The target was a PadR-like family transcriptional regulator from Halomicrobium.

Target sequence: MTRDKSERHGQTATESDVTHRLESVLDLTGFQRDVLLVIVDSDETWPSGAAITRSFERIWHTEINRSRVYQNLDKLQEQGFVTTYPIDGRTKGYSLTDHGENAMLAYRRWMLSCLSNDHADATASGT

Starting antibody Fv, numbered sequentially along each chain: VH: QVQLVQSGAEVKKPGASVKVSCKASGYTSIRDIINWVRQATGQGLEWMGGMKPHNGATGYAQKFQGRVTMTTNTAISTAYMELSSLRSEDTAVYYCVRINPTKILLGRKDVFVPWGQGTLVTVSS VL: QSVLTQPPSASGTPGQRVTISCSGSSSDFGYYPVSWYQQLPGTAPKLLIYSNSKRASGVPDRFSGSKSGTSASLAIGGLQSEDEADYYCAALHPGGTIKDVFGGGTRLTVL

In silico complex, binder last:
Amino acid sequence: MTRDKSERHGQTATESDVTHRLESVLDLTGFQRDVLLVIVDSDETWPSGAAITRSFERIWHTEINRSRVYQNLDKLQEQGFVTTYPIDGRTKGYSLTDHGENAMLAYRRWMLSCLSNDHADATASGT
Amino acid sequence: QVQLVQSGAEVKKPGASVKVSCKASGYTSIRDIINWVRQATGQGLEWMGGMKPHNGATGYAQKFQGRVTMTTNTAISTAYMELSSLRSEDTAVYYCVRINPTKILLGRKDVFVPWGQGTLVTVSS
Amino acid sequence: QSVLTQPPSASGTPGQRVTISCSGSSSDFGYYPVSWYQQLPGTAPKLLIYSNSKRASGVPDRFSGSKSGTSASLAIGGLQSEDEADYYCAALHPGGTIKDVFGGGTRLTVL
Repeated sequence: MTRDKSERHGQTATESDVTHRLESVLDLTGFQRDVLLVIVDSDETWPSGAAITRSFERIWHTEINRSRVYQNLDKLQEQGFVTTYPIDGRTKGYSLTDHGENAMLAYRRWMLSCLSNDHADATASGT
Repeated sequence: QVQLVQSGAEVKKPGASVKVSCKASGYTSIRDIINWVRQATGQGLEWMGGMKPHNGATGYAQKFQGRVTMTTNTAISTAYMELSSLRSEDTAVYYCVRINPTKILLGRKDVFVPWGQGTLVTVSS
Repeated sequence: QSVLTQPPSASGTPGQRVTISCSGSSSDFGYYPVSWYQQLPGTAPKLLIYSNSKRASGVPDRFSGSKSGTSASLAIGGLQSEDEADYYCAALHPGGTIKDVFGGGTRLTVL
């Protein structure tokens, strides 16, 4: 990273960072965003792909194609949202990267603003 | 620089419960686990359990299953460990420890493992 | 079941190199990153080594860690009187349920 990139945006780092993080998440499919949410909500330190699939099946009340889950985990890893670590000789677990965590927090903020957006707040003191 | 500040020392009778608090200051990650570790006088460190603050998920050591409850109040960045049915053998210093497993597993350069200052719990009849 | 075994004590004279072992009982120990903590008398433990061999910030390079198979080792070179402390290995379970394992600790005496 060079200083020129940061200065070229001409904005506070916070505003540029938030916009960039949100855009990266909005480029994902809905299924890919759901995969990230399942990882975040896991009861495990680093859920395996099998654990992620079981969580989907509980949430959606239906069987989910395990191959689809793994293919999208691979895509999310290639895009820098998740990383892996071998749990044992056969199994790897998944976790969000720093980028993935920050992107999902930006997405959360955006979702909350959409759901509670009342810009008819013409009197800020009145709320 | 994350700091962990624990509640003060407690004196309890056998059969009572104790609830120790651990307040974090500074940045924390949703990937963090708050661990609780105790140490009786002259003894080693004993892991009691861990909890993910953001969703409340827990893992308890089998020795403490049924007697320990770990919770959080995310609004005030505070984790709690409650130990019930106290015995004299539970006399120890209780520590909270913040661990980011992702950074450790990946060998990151920015790993910090802050410990709280410890809370002495004395159980005496 | 994962159990970490350390010698209960170790000793050395100033300037010597001392090693402290940490042995795992599980075949999966090779996947568990090992950390080492120093506990000075009356204080909370402090991280020395994480991820098997990485030094925590501010730790002198005379402290080193290694891991091979089911065994990990902390080495302290150029032993100093302030190194007299209790040393604990710990292993992080990489996945599944939330779980950590501590060794029994080693009391290091500097003669």

All complexes were modelled, and the binding outcomes are predictions drawn from them rather than measurements.

## Trial 1

Heavy-chain N55R replaced a hydrogen-bond partner of the target backbone at D41 and S42, and light-chain Y31V removed a ring lying along target P86–G89. According to the model, the pair greatly decreased binding, so the starting design remained the parent. The arginine formed a salt bridge with target D41, which apparently could not offset the lost hydrogen bonds and aromatic packing.

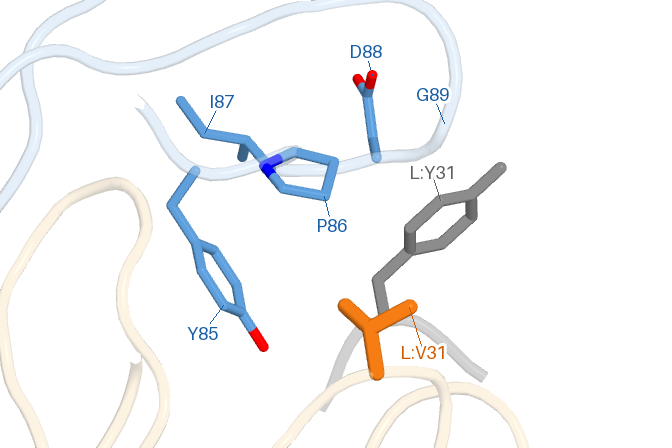
Light-chain Y31V beside target Y85–G89, with the old side chain gray, the new one orange and target residues blue. Only one of the repeated predictions is pictured each time, with dashes for its possible hydrogen bonds; the text follows the consensus of the predictions, so the two can differ.

## Trial 2

Heavy-chain T102R replaced a threonine hydrogen-bonded to target W46 and S95, while light-chain I98L altered a residue grazing target D43 and T45. Adding both was expected to make binding much weaker. No reliable complex emerged, perhaps because arginine was too long for the site.

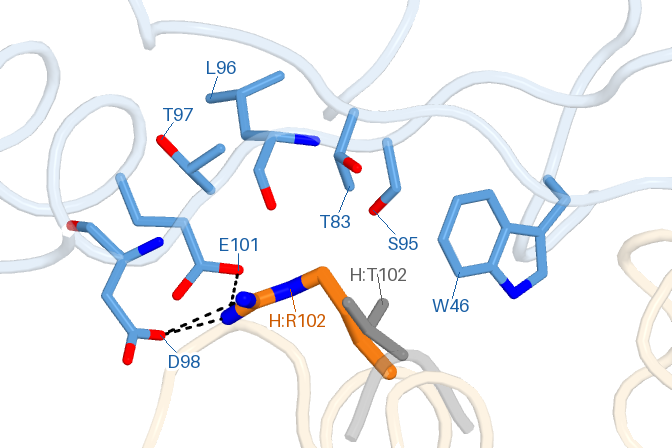
Heavy-chain T102R near target W46 and S95.

## Trial 3

Heavy-chain N55H and A57P changed residues that bonded to the target's D41–S42 backbone and rested against its D43, respectively. For predicted binding, they were strongly detrimental. The antibody's placement became uncertain, suggesting that this loop poorly accommodated one or both rings.

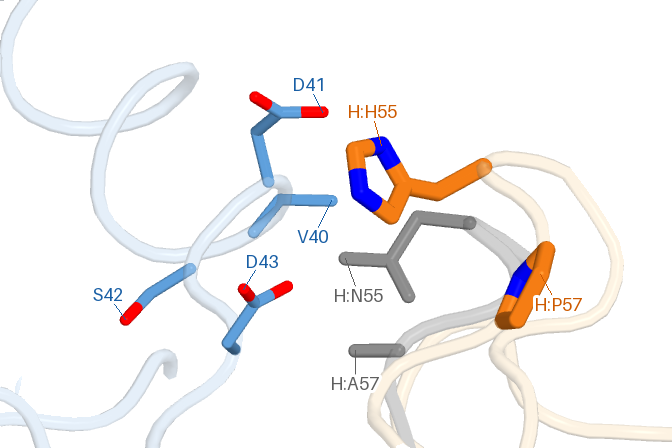
Heavy-chain N55H and A57P beside target V40–D43.

## Trial 4

Heavy-chain L105A shortened a side chain touching target W46 and Y85, while light-chain G30E changed a position without lasting target contact. With both in the sequence, predicted affinity was higher, and the variant became the parent. Alanine still met both rings, the glutamate stayed unengaged, and heavy-chain K103 gained a salt bridge with target D98. Reduced bulk may have helped the loop settle, although neither mutation was tested alone.

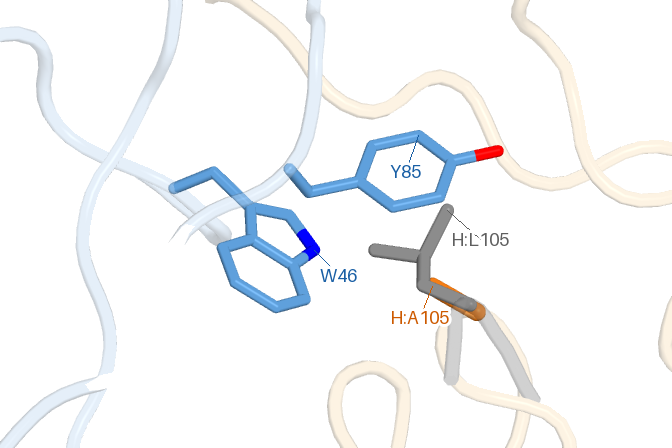
Heavy-chain L105A beside target W46 and Y85.

## Trial 5

Heavy-chain K103Y replaced the lysine paired with target D98, and light-chain Y32G removed a ring that only brushed target Y85. According to the model, they increased binding, and both were carried forward. The new tyrosine lay against target D98 and hydrogen-bonded to it, while heavy-chain D110 no longer sat near that like charge. Better packing or reduced repulsion could have contributed.

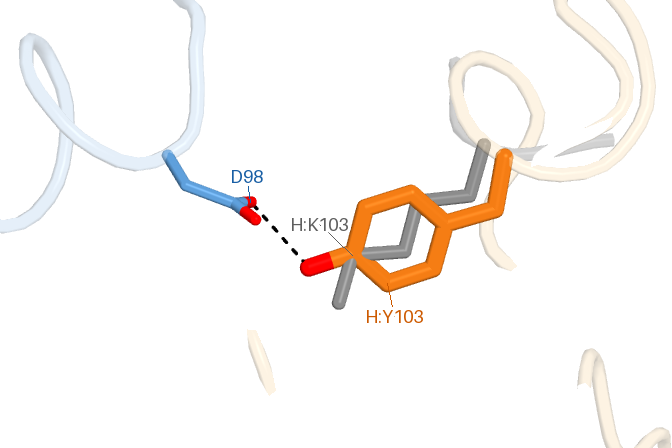
Heavy-chain K103Y beside target D98.

## Trial 6

Heavy-chain S29G removed a hydroxyl bonded to target E101, and light-chain Y31D replaced the ring covering target I87–G89. Adding them was expected to weaken binding greatly. The model found no dependable arrangement, plausibly because useful contacts were removed and a negative charge introduced near target D88.

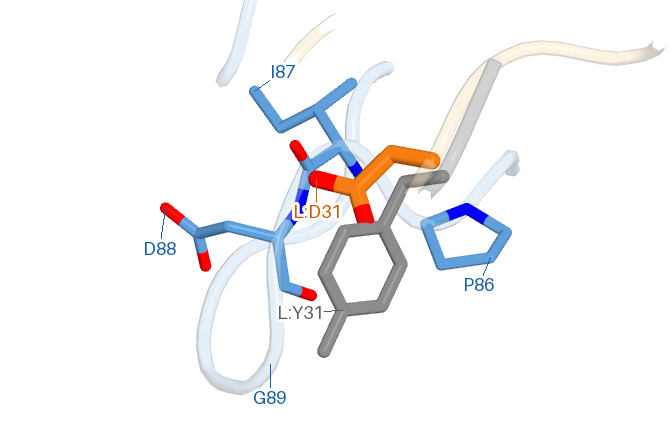
Light-chain Y31D, laid onto the parent's pose, beside target P86–G89.

## Trial 7

Light-chain P33V and P94L replaced prolines resting against target W46 and Y85, with the latter proline also reaching target I87. As far as predicted binding went, they were detrimental. Neither replacement retained contact with target W46, and light-chain Y31 lost its hydrogen bonds. The rigid prolines may have held these loops in shape.

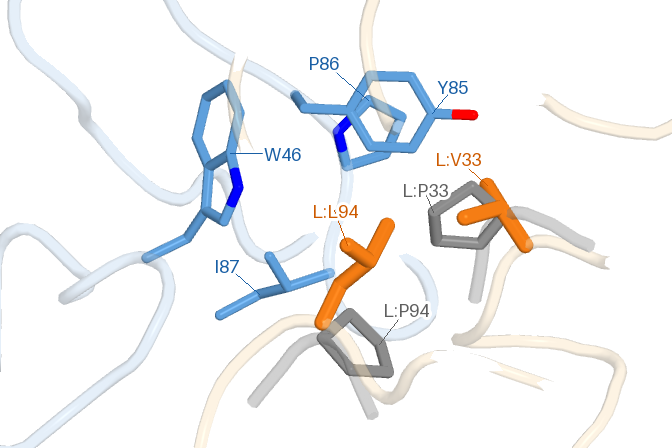
Light-chain P94L and P33V near target W46, Y85 and I87.

## Trial 8

Heavy-chain N55G removed the amide bonded to the target's D41–S42 backbone, and light-chain L92K replaced a leucine against target W46. Once both were present, predicted affinity was far lower. The complex was poorly defined, possibly reflecting missing hydrogen bonds or the cost of burying a charge.

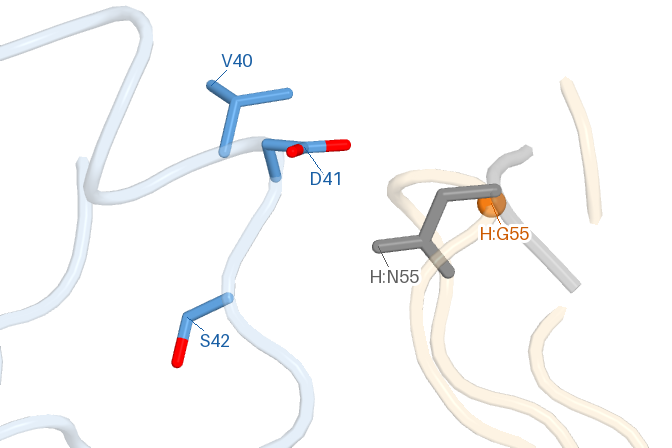
Heavy-chain N55G, laid onto the parent's pose, beside target V40–S42.

## Trial 9

Heavy-chain Y103E replaced the tyrosine bonded to target D98, and light-chain G95L enlarged a residue skimming target I87. In the model, they sharply decreased binding. Leucine made fuller contact with target I87, but the glutamate found no stable partner, probably because target D98 repelled it.

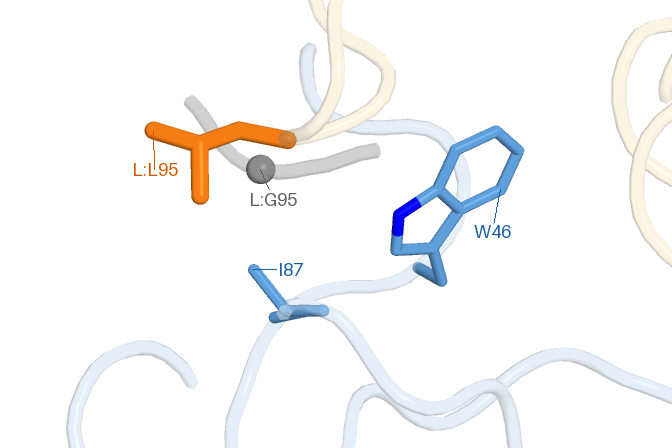
Light-chain G95L near target W46 and I87.

## Trial 10

Heavy-chain Y27N changed a residue at the fringe of target E101 and N102, and heavy-chain I30L one seated against target V40 and E101. Together they were expected to make binding much weaker. The pose shifted, and leucine met target L105 instead of V40, suggesting that side-chain shape mattered as well as hydrophobicity.

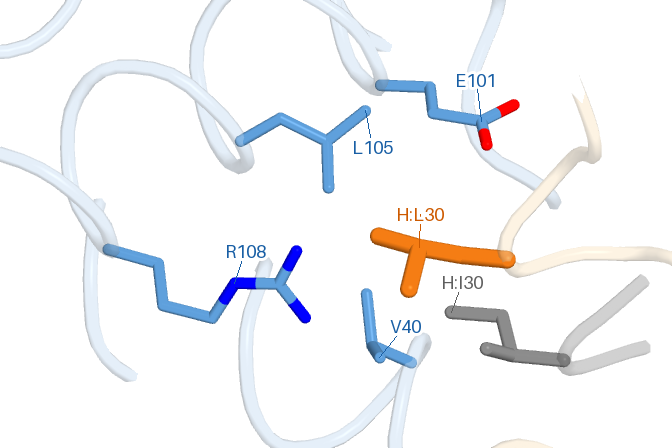
Heavy-chain I30L among target V40, E101 and L105.

## Trial 11

Heavy-chain K52N shortened a lysine bonded to the target backbone at S42 and E44, while heavy-chain P101L replaced a proline against target T45 and W46. For predicted binding, the pair was highly detrimental. Asparagine, probably too short, made no lasting contact, and leucine retained only target T45. Heavy-chain R31 also lost its salt bridges to target D98 and E101, suggesting wider disruption.

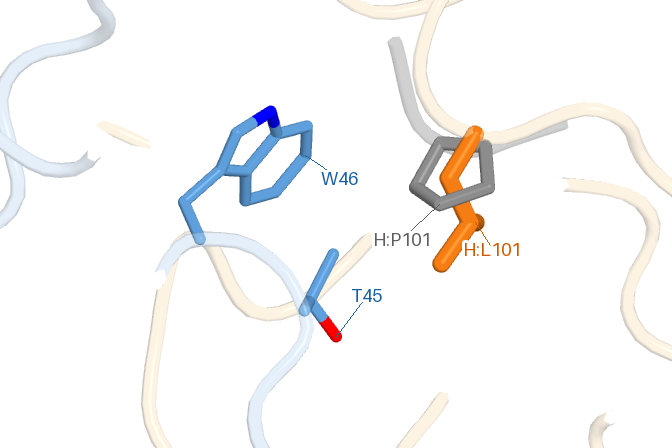
Heavy-chain P101L beside target T45 and W46.

## Trial 12

Heavy-chain I30N replaced the isoleucine against target V40 and E101, and light-chain G96N a glycine grazing target E44 and T45. With both in place, computed affinity was much lower. No trustworthy pose resulted, perhaps because a polar amide suited target V40 poorly or the light-chain loop needed glycine's flexibility.

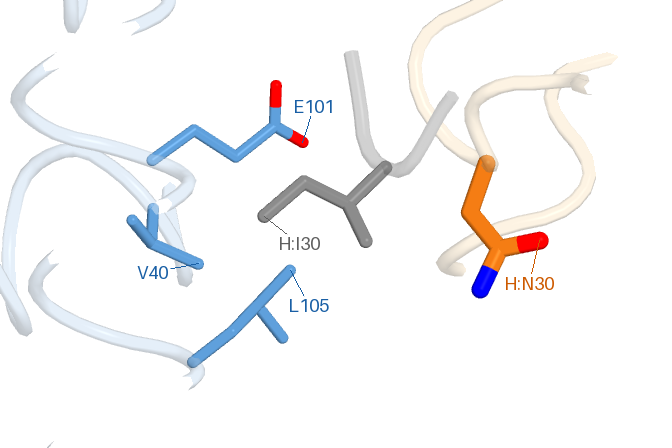
Heavy-chain I30N near target V40, E101 and L105.

## Trial 13

Heavy-chain I30N recurred with light-chain P94L, which replaced the proline contacting target W46, Y85 and I87. According to the model, binding decreased greatly. Asparagine kept only a backbone hydrogen bond to target E101, and leucine touched only target Y85. Lost nonpolar packing was the likely cause.

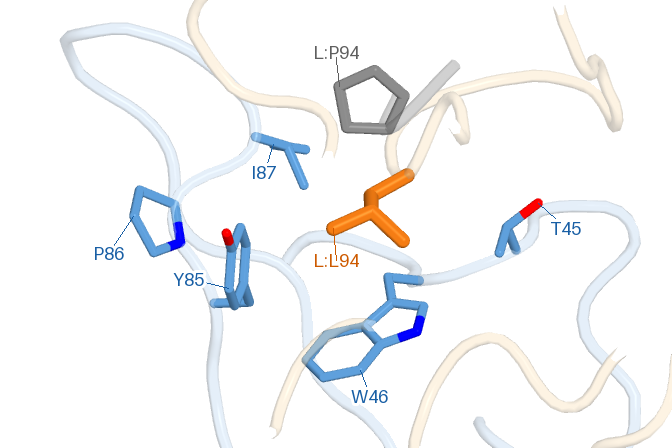
Light-chain P94L beside target W46, Y85 and I87.

## Trial 14

Heavy-chain A105I enlarged the alanine against target W46 and Y85, while light-chain E30G reverted a residue without lasting target contact. Adding them was expected to make binding weaker. The contacts were unchanged and did not explain the loss.

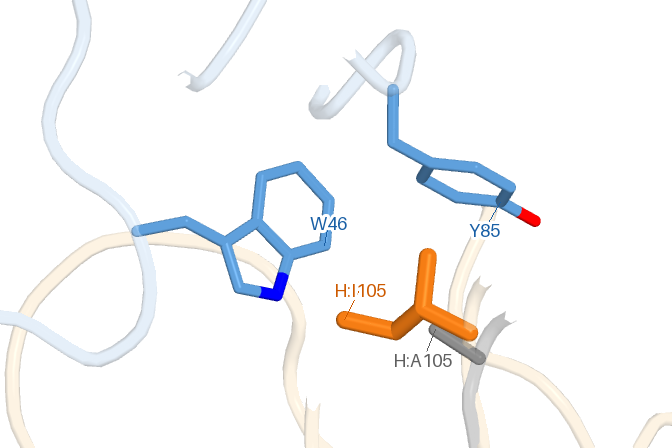
Heavy-chain A105I beside target W46 and Y85.

## Trial 15

Heavy-chain T102Y replaced the threonine bonded to target S95, and light-chain L92V shortened the leucine touching target W46. For modelled binding, they were strongly detrimental. Tyrosine spread across target T45, W46 and S95, but heavy-chain P101 and light-chain positions 92 and 94 lost contact with that tryptophan. The large ring may have displaced its neighbours.

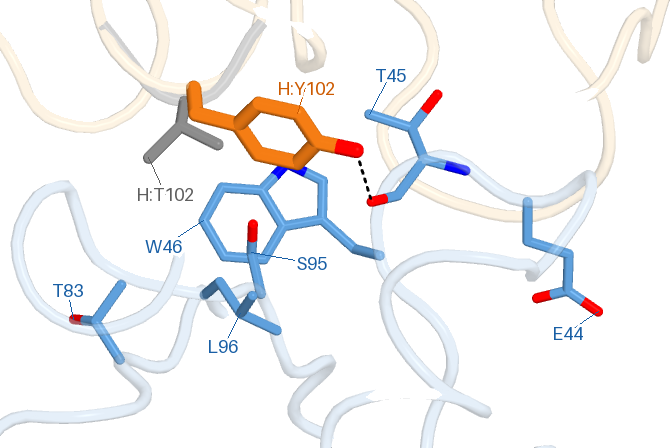
Heavy-chain T102Y among target T45, W46 and S95.

## Trial 16

Heavy-chain S29R replaced the serine bonded to target E101, and heavy-chain A105G removed the methyl facing target W46 and Y85. Once both were introduced, predicted affinity was far lower. The antibody could not be placed reliably. Arginine may have been too bulky despite its complementary charge, or glycine may have loosened the loop.

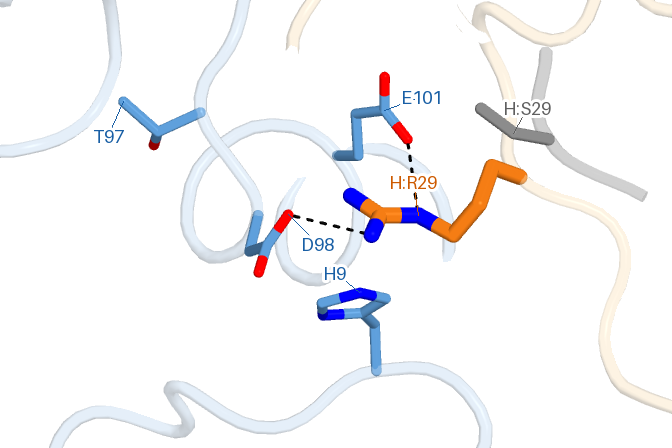
Heavy-chain S29R near target T97, D98 and E101.

## Trial 17

Heavy-chain R108G removed an arginine salt-bridged to target D98, and heavy-chain F112D replaced a ring without persistent target contact. According to the model, they increased binding, and both were kept. Neither new residue engaged the target, but heavy-chain L106 gained contact with target W46 and Y85, and light-chain Y31 with target P86. Other packing against target W46 was lost, so the contacts only hinted at an indirect benefit from loop rearrangement.

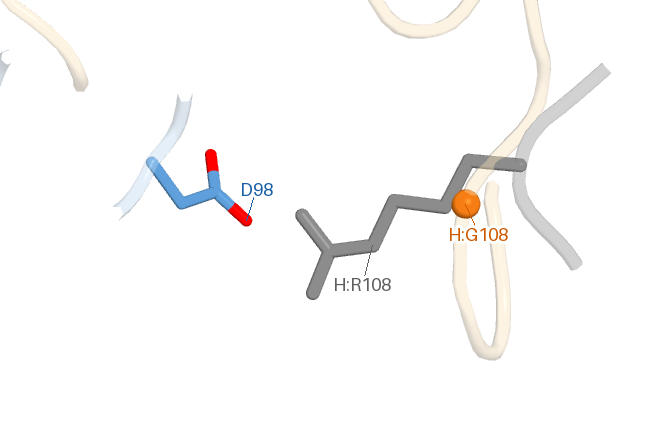
Heavy-chain R108G near target D98.

## The resulting design

The best design came from trial 17 and was predicted to bind far better than the start, with a confidently modelled interface. It carried heavy-chain K103Y, L105A, R108G and F112D, and light-chain G30E and Y32G.

Final sequence: VH: QVQLVQSGAEVKKPGASVKVSCKASGYTSIRDIINWVRQATGQGLEWMGGMKPHNGATGYAQKFQGRVTMTTNTAISTAYMELSSLRSEDTAVYYCVRINPTYIALGGKDVDVPWGQGTLVTVSS VL: QSVLTQPPSASGTPGQRVTISCSGSSSDFEYGPVSWYQQLPGTAPKLLIYSNSKRASGVPDRFSGSKSGTSASLAIGGLQSEDEADYYCAALHPGGTIKDVFGGGTRLTVL

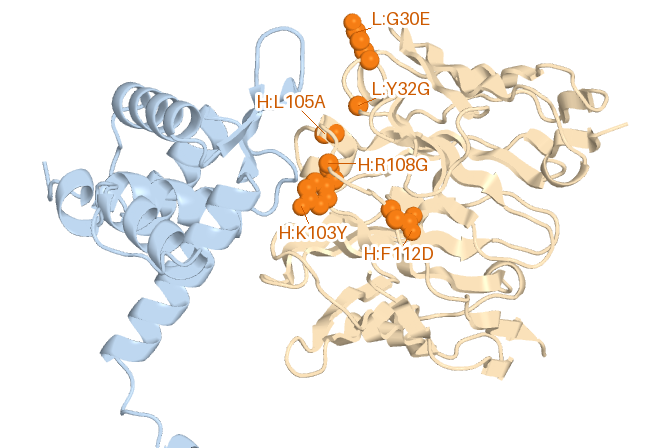
The whole final complex, with the target pale blue, the binder pale orange and side chains differing from the start as orange spheres.

Because mutations came in pairs, preferences at single positions remained inferences. Around the target's acidic D98 and E101, the predictions favored hydrogen-bond donors and a well-placed positive charge, supplied by heavy-chain S29, Y103 and R31, with heavy-chain I30 providing a branched hydrophobe against target V40. The target's D41–E44 backbone was best served by the donors heavy-chain K52 and N55, and its S95 by the small hydroxyl-bearing heavy-chain T102.

Around target W46 and Y85, the predictions favored nonpolar packing from a compact heavy-chain A105, heavy-chain L106 and light-chain prolines 33 and 94, with the aromatic light-chain Y31 along target P86–G89. They disfavored variants with bulk at heavy-chain 102, acids at heavy-chain 103 or light-chain 31, or any tested replacement at heavy-chain 29, 30 and 55 or light-chain 92 and 94.